Side-chain replacements in an antibody against Protocadherin Fat 4

The target is a cadherin domain of human Protocadherin Fat 4: VSKLYYFEISEAAPKGTIVGEVFASDRDLGTDGEVHYLIFGNSRKKGFQINKKTGQIYVSGILDREKEERVSLKVLAKNFGSIRGADIDEVTVNVTVLDANDPPIF

The starting binder is an antibody Fv: VH: EVQLVQSGAEVKKPGESLKISCKGSGYTEDFLLIGWVRQMPGKGLEWMGLINVDKGQTEYSPSFQGQVTISADKSITTAYLQWSSLKASDTAMYYCARLSFDGLYSLDSWGQGTLVTVSS VL: DIVMTQTPLSSPVTLGQPASISCRSSQSLRALKDLHLLSWLQQRPGQPPRLLIYEASQRFSGVPDRFSGSGAGTDFTLKISRVEAEDVGVYYCMQNLKRPYTFGGGTKVEIK

Modelled complex:
């Protein structure tokens, strides 16, 4: 099941700042309840990383709003350690990078 | 750094058994997925199958099903490739390679290879 | 099984000139909208293969930027922008979309 997530983050946010969290159930992937997340493709280079186990997205590089104000991240969810070519579930995460003077909406 | 270290070259006669090994280290994932690849002399690469070293689950290419046995010992992070009765046509270089989860099962690390020579 | 066809079989190249290697699959290698499970491997003489490109276009860590991959669907290309002496060897494409994984027949790059 594909899902869309929308988050906001200040361009001034330090590395490690949590942007948001994604979730995929083990039923969607035919897993035993252990799902891993990863950012794939060119999205790897956009200044964000994802916690493999929790699905939390965090700032990992310098954000440049003037270069890219809206960042689209492609995230996969897949069974940990499985050798089957089980379903790859895609999650799209859209992050709006705010001017440092525009605080995120809570 | 991920490293795969394979057992040394083997010279065997037809009909003999053989078990070669591939030991993994330096990976950060909680599991080790090892694939086996054959390269016959002067030829290209052939996929043989794979194993999840931690769970013992295997999958064979149809061409190799029943021809070899893939197994593992997770206590020493080692995968094995085994023949019960070697043939001269088994003469080849055998590589192990790691299937990377972060690289969507790309073969991101390779062993040095084990040359198996089967001749009378 | 997905058949992988590489051309050319041999690519003699003058040092410093570009090389281009083609790989065609018998079935689409698209796993998701923007994801193709196609890898390129390099095997230097006397050495094991090593990964150059994964996901059709993603350069593996430590691989020089003169190597680039492109393509979609069933047609893929590896380019070497300026061939160096160390690039001599056999290049293989490989699909990891559907098991059994399959390789192209190889393209030998050599200096003329």
């Amino acid at each position: 099941v594909s899902k869309l997530y929308y988050f906001e983050i200040s361009e001034a946010a330090p590395k490690g700042t949590i942007v948001g969290e994604v979730f995929a159930s083990d039923r969607d992937l035919g897993t035993d309840g252990e799902v891993h997340y990863l950012i794939f493709g060119n999205s790897r280079k956009k200044g964000f990383q994802i916690n493999k186990k929790t699905g939390q997205i965090y700032v990992s590089g310098i954000l440049d709003r003037e270069k890219e104000e809206r960042v689209s991240l492609k995230v996969l969810a897949k069974n940990f350690g499985s050798i089957r070519g089980a379903d790859i579930d895609e999650v799209t995460v859209n992050v709006t990078v705010l001017d440092a003077n525009d605080p995120p909406i809570f | 750094e991920v490293q795969l270290v394979q057992s040394g070259a083997e010279v065997k006669k037809p009909g003999e058994s053989l078990k070669i090994s591939c030991k993994g280290s330096g990976y950060t994932e909680d599991f080790l997925l090892i694939g086996w690849v054959r390269q016959m002399p002067g030829k290209g690469l052939e996929w043989m199958g794979l194993i999840n070293v931690d769970k013992g689950q295997t999958e064979y290419s149809p061409s190799f099903q029943g021809q070899v046995t893939i197994s593992a010992d997770k206590s020493i992070t080692t995968a094995y490739l085994q023949w019960s009765s070697l043939k001269a046509s088994d003469t080849a270089m055998y590589y192990c390679a790691r299937l990377s989860f972060d690289g969507l099962y790309s073969l991101d690390s390779w062993g040095q290879g084990t040359l198996v020579t089967v001749s009378s | 099984d997905i058949v992988m066809t590489q051309t050319p079989l041999s690519s003699p190249v003058t040092l410093g000139q570009p090389a281009s290697i083609s790989c065609r699959s018998s079935q689409s290698l698209r796993a998701l909208k923007d994801l193709h499970l196609l890898s390129w491997l390099q095997q230097r003489p006397g050495q094991p293969p090593r990964l150059l490109i994964y996901e059709a276009s993603q350069r593996f860590s430590g691989v020089p930027d003169r190597f680039s991959g492109s393509g979609a669907g069933t047609d893929f290309t590896l380019k070497i922008s300026r061939v160096e002496a160390e690039d001599v060897g056999v290049y293989y494409c490989m699909q990891n979309l559907k098991r059994p994984y399959t390789f192209g027949g190889g393209t030998k790059v050599e200096i003329k």

Binder residues are marked HC (heavy chain) or LC (light chain), unmarked residues belong to the target, and numbering is sequential along each chain. Nothing here is measured in a lab: the structures are predicted, and each effect is judged from the model's assessment of the interface.

The site combines a strand surface, including L38, L76, K78 and I88, with loops carrying F40 and F80 through G85. At the start, HC F101, HC L104 and HC Y105 of CDR-H3 lie across the strands, while LC L32 and LC L35 cover F40. Salt bridges link HC D30 to K53, HC D102 to K52 and LC E55 to R44. Each mutant is compared with the parent sequence, the best design so far.

The first mutant is LC R99L in CDR-L3, where the arginine hydrogen-bonds to the I83 backbone and rests against R84. It is predicted to bind slightly better and becomes the parent sequence. Leucine trades those contacts for packing on I83, and removing a positive charge beside R84 may help.

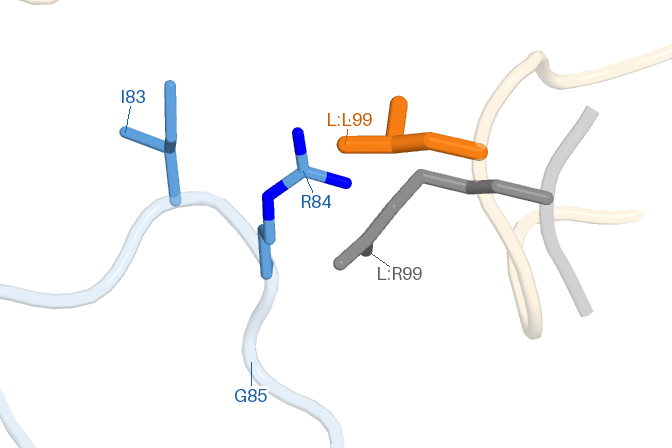
LC R99L is shown with the old side chain in gray, the new one in orange, and target residues I83, R84 and G85 in blue. Only one of the repeated predictions is pictured each time, with dashes for its possible hydrogen bonds; the discussion ignores those that don't recur across predictions.

The next mutant combines HC Q57T, HC L104V and LC D34G. The glutamine grazes G81, the leucine covers L38 and L76, and the aspartate brushes F40 and K74. Predicted binding is about the same, so the parent sequence stays. Threonine has no steady contact, valine only skims L38 and L76, and glycine skims F40, suggesting that these positions tolerate smaller residues.

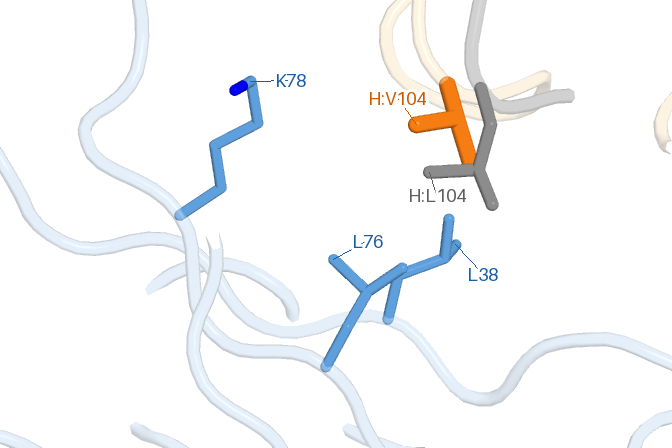
HC L104V is shown with L38, L76 and K78.

HC F101W, HC L104D and LC K33E come together. The phenylalanine sits against H36, L38 and K78, the leucine covers L38 and L76, and the lysine has no steady partner. The calculation disfavors this mutant, and it is dropped. Tryptophan meets H36, K52 and F80, aspartate makes only glancing contacts, and glutamate brushes E90. Poorer cover of the hydrophobic L38 and L76 is a plausible cause, though no replacement is isolated.

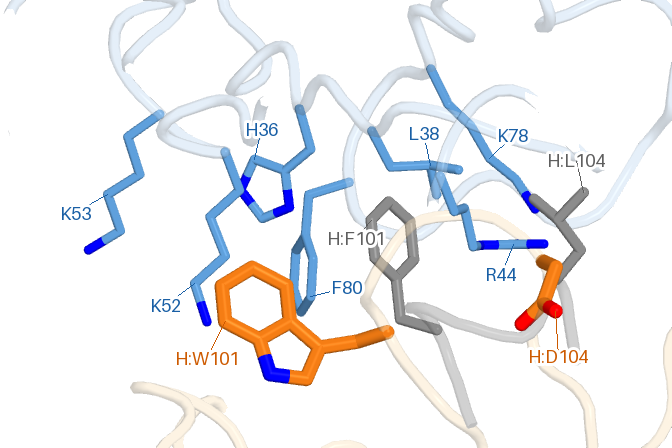
HC F101W and HC L104D are shown among H36, L38, R44, K52, K78 and F80.

HC F31H changes a CDR-H1 ring that leans on F80. The model sees little difference, and the parent sequence stands. Histidine keeps F80 and adds H36, so either ring appears acceptable.

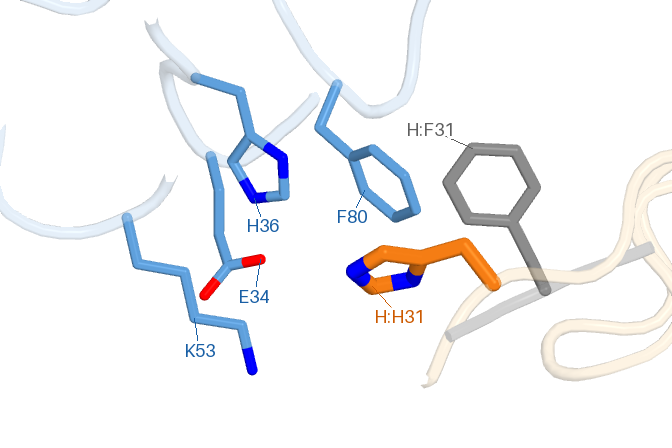
HC F31H is shown with E34, H36, K53 and F80.

Another mutant carries HC Q57I, LC L32Q and LC Q58L. HC Q57 grazes G81, LC L32 nestles among F40, L76, I88 and E90, and LC Q58 touches G41 and hydrogen-bonds to N42. This is a far poorer predicted binder and is discarded. The model cannot place it reliably, so its contacts are unknown. Putting a polar amide into a largely hydrophobic patch could be costly, as could losing the bond to N42.

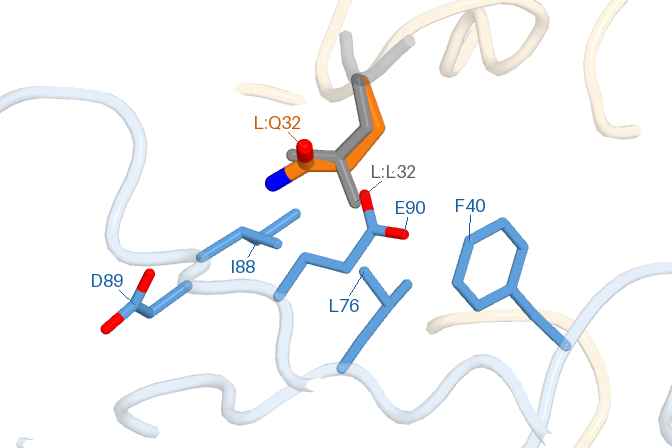
LC L32Q is shown with F40, L76, I88, D89 and E90.

HC D102E, LC L32Y and LC E55V alter that same leucine and the acids paired with K52 and R44. By the model, the mutant is less likely to bind, and it is not kept. The pose shifts: glutamate lies against R44 without the K52 bridge, tyrosine hydrogen-bonds to E90 but leaves F40 and L76, and valine loses the bonds to G41 and R44. Lost packing and lost charge pairing may both contribute.

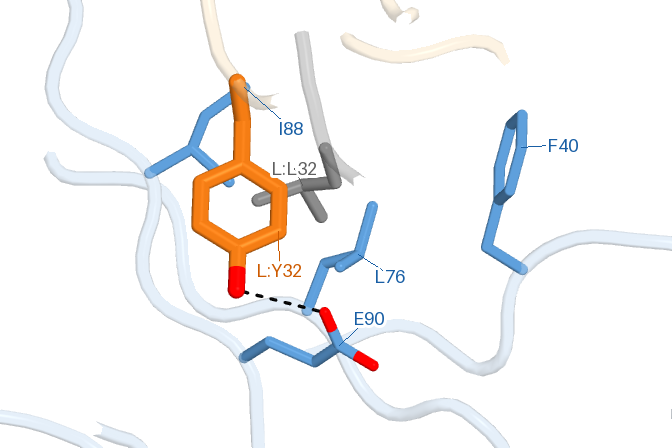
LC L32Y is shown with F40, L76, I88 and E90.

HC Q57T now appears alone, replacing the CDR-H2 glutamine that grazes G81. The calculation is indifferent, and glutamine stays. Threonine makes no lasting contact, as fits a peripheral position.

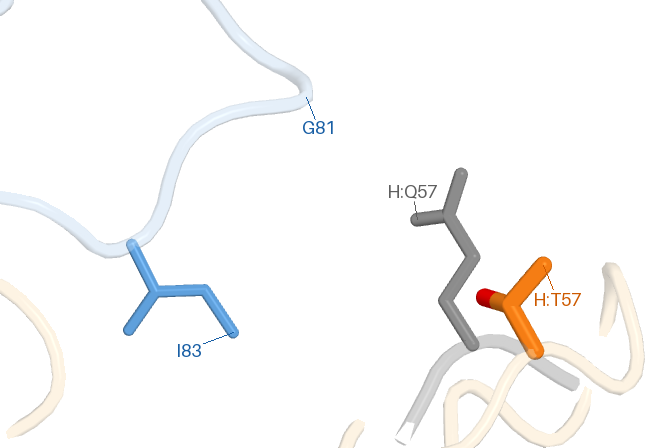
HC Q57T is shown near G81 and I83.

HC L104I changes the branching of the side chain over L38 and L76. Predicted binding holds level, leaving the parent sequence in place. Isoleucine covers the same residues, probably doing the same hydrophobic job.

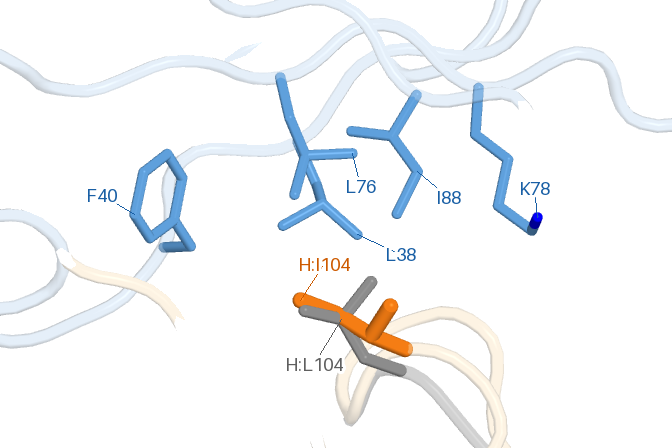
HC L104I is shown with L38, F40, L76, K78 and I88.

HC D102W replaces an aspartate that pairs with K52 and hydrogen-bonds through its backbone to R44. The mutant is neither favored nor disfavored and is not adopted. Tryptophan retains the backbone bond and lies against L38 and K52, so packing may compensate for the missing salt bridge.

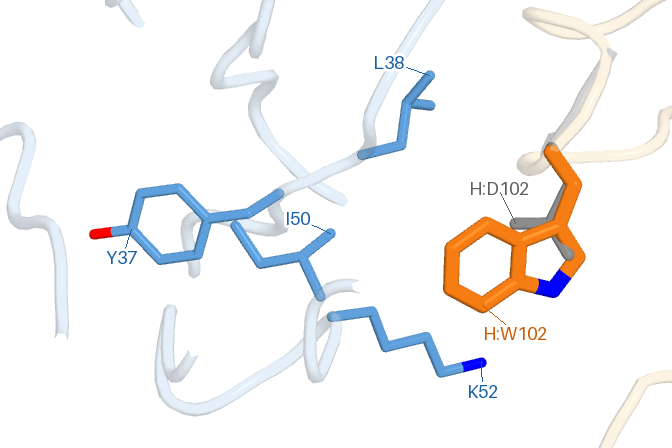
HC D102W is shown with Y37, L38, I50 and K52.

HC Q57D, HC L104V and LC L99P change the glutamine near G81, the leucine over L38 and L76, and the leucine on I83. The mutant is predicted to bind far better, and all three replacements enter the parent sequence. Aspartate has no steady partner, valine skims L38, L76 and I88, and proline meets both I83 and R84. Nearby, LC L37 reaches G85, and HC Y105 moves its hydrogen bond from the S82 backbone to that of G81. Proline may stiffen CDR-L3 against this target loop, but the gain cannot be assigned to one replacement.

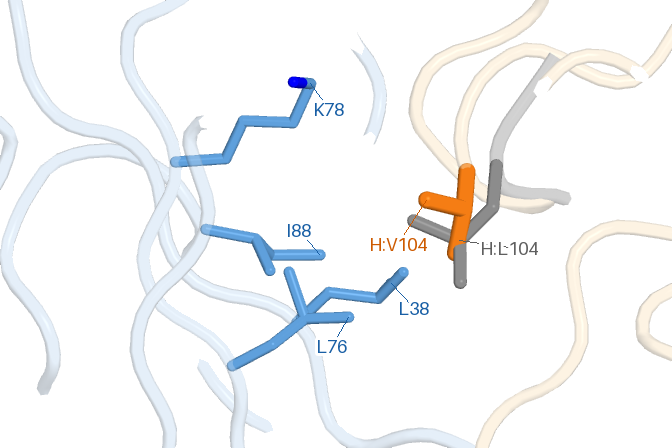
HC L104V is shown with L38, L76, K78 and I88.

HC F31H returns in this background, where the phenylalanine has no steady contact. The prediction hardly moves, so phenylalanine remains. Histidine reaches F80, apparently adding little.

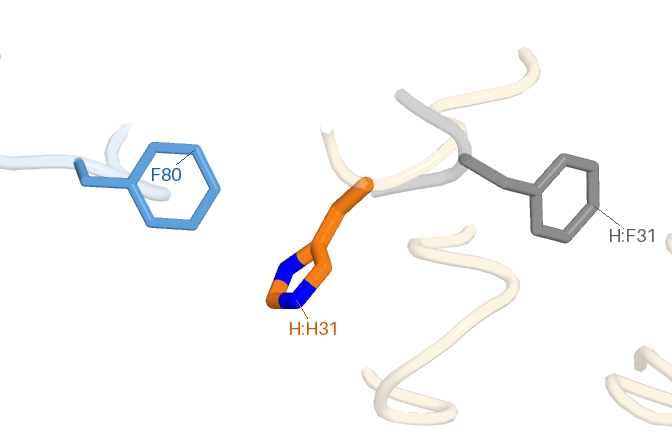
HC F31H is shown beside F80.

HC F31H is then joined by HC Y105D and LC P99L. The tyrosine lies on K78 and S82 and hydrogen-bonds to the G81 backbone, while the proline covers I83 and R84. This is probably a poorer predicted binder, and it is set aside. Histidine touches F80 and G81, but aspartate scarcely reaches K78 and leucine only brushes I83. Since HC F31H alone is neutral, suspicion falls on the other two replacements, which reduce contact with the target loop.

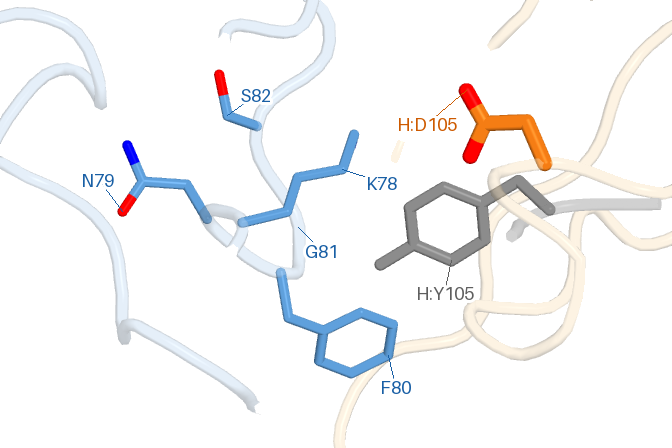
HC Y105D is shown with K78, N79, F80, G81 and S82.

The following mutant has HC L33F, HC D102Y and LC H36D. The leucine touches G81 and I83, the aspartate bonds to R44 and K52, and the histidine has no steady partner. The calculation probably disfavors it, and the parent sequence is retained. Phenylalanine preserves the leucine's contacts, tyrosine exchanges the polar bonds for packing on L38, and the new aspartate stays clear of the target. The cause is uncertain, especially as HC D102W is tolerated in an earlier background.

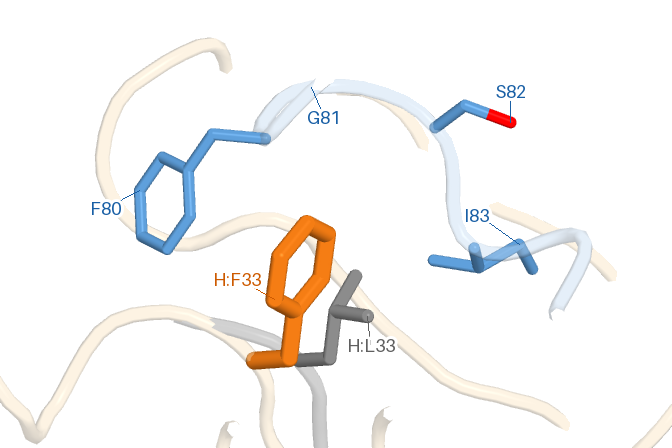
HC L33F is shown with F80, G81, S82 and I83.

HC L33P replaces the same CDR-H1 leucine on G81 and I83. By the model, it is about as likely to bind, and it is not carried forward. Proline has no steady contact, and HC F101 leaves H36, Y37 and L38. A new salt bridge from HC E29 to K52 may compensate, but the contacts do not readily explain the result.

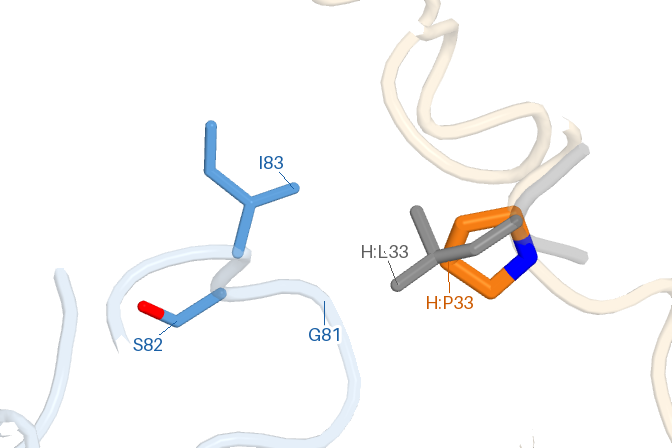
HC L33P is shown with G81, S82 and I83.

HC E29F changes a CDR-H1 glutamate with no lasting target contact. Predicted binding is essentially unchanged, and glutamate stays. The ring settles on K52 and F80 while HC F101 loses K52, so contacts may simply be redistributed.

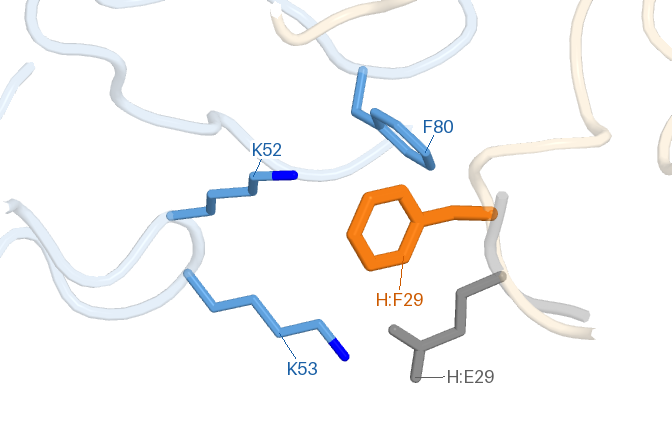
HC E29F is shown with K52, K53 and F80.

HC G103V adds a side chain to a CDR-H3 glycine that just brushes R44. The calculation favors this mutant, which becomes the parent sequence. Valine itself has no steady target contact, but HC F101 now reaches L76. Because valine restricts the backbone more than glycine does, it may help by steadying the loop.

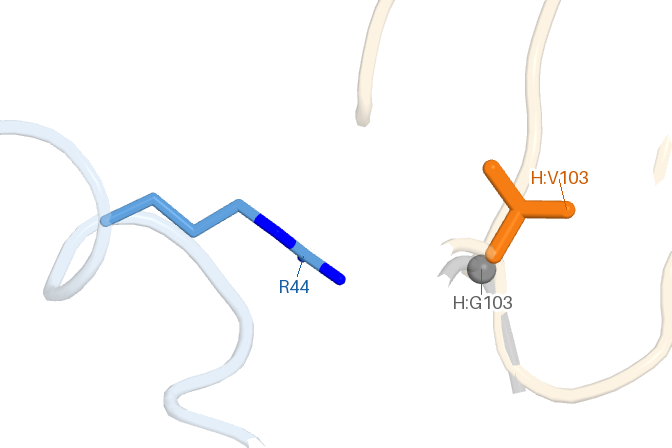
HC G103V is shown near R44.

LC D34G removes a CDR-L1 side chain that now rests against K74 and forms a salt bridge with it. The mutant is a comparable predicted binder, so aspartate is kept. Glycine merely grazes F40, suggesting that the bridge contributes little, as is common when water competes for surface charges.

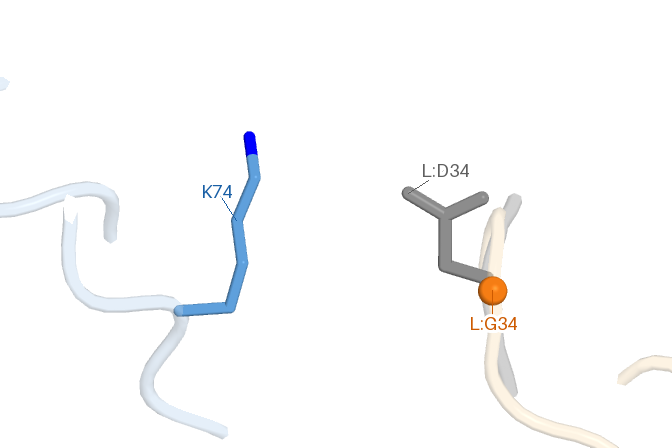
LC D34G is shown beside K74.

The best design differs from the start by HC Q57D, HC G103V, HC L104V and LC R99P. It has a confidently modelled interface and is predicted to bind far better than the start: VH: EVQLVQSGAEVKKPGESLKISCKGSGYTEDFLLIGWVRQMPGKGLEWMGLINVDKGDTEYSPSFQGQVTISADKSITTAYLQWSSLKASDTAMYYCARLSFDVVYSLDSWGQGTLVTVSS VL: DIVMTQTPLSSPVTLGQPASISCRSSQSLRALKDLHLLSWLQQRPGQPPRLLIYEASQRFSGVPDRFSGSGAGTDFTLKISRVEAEDVGVYYCMQNLKPPYTFGGGTKVEIK

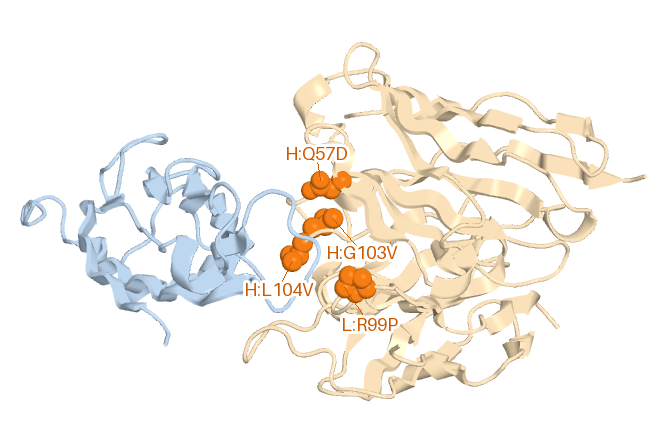
The whole final complex is shown with the target in pale blue, the binder in pale orange, and side chains that differ from the start as orange spheres.

Against this target, the predictions favor hydrophobic cover of the strands and F40: phenylalanine at HC 101, an aliphatic residue at HC 104, and leucines at LC 32 and LC 35. Along K78 and the loop from F80 to G85, they favor designs with tyrosine at HC 105 and proline at LC 99. Valine at HC 103 is favored too, apparently for loop shape. The best design also keeps the acidic LC E55 paired with R44 and the polar LC Q58 bonded to N42.

HC 29, HC 31, HC 57 and LC 34 appear permissive, and HC 102 can accept tryptophan. The predictions argue against acids at HC 104 or HC 105, a larger ring at HC 101, polar or bulky residues at LC 32, and hydrophobic replacements for LC E55 or LC Q58, although each of these warnings rests on mutants with several replacements.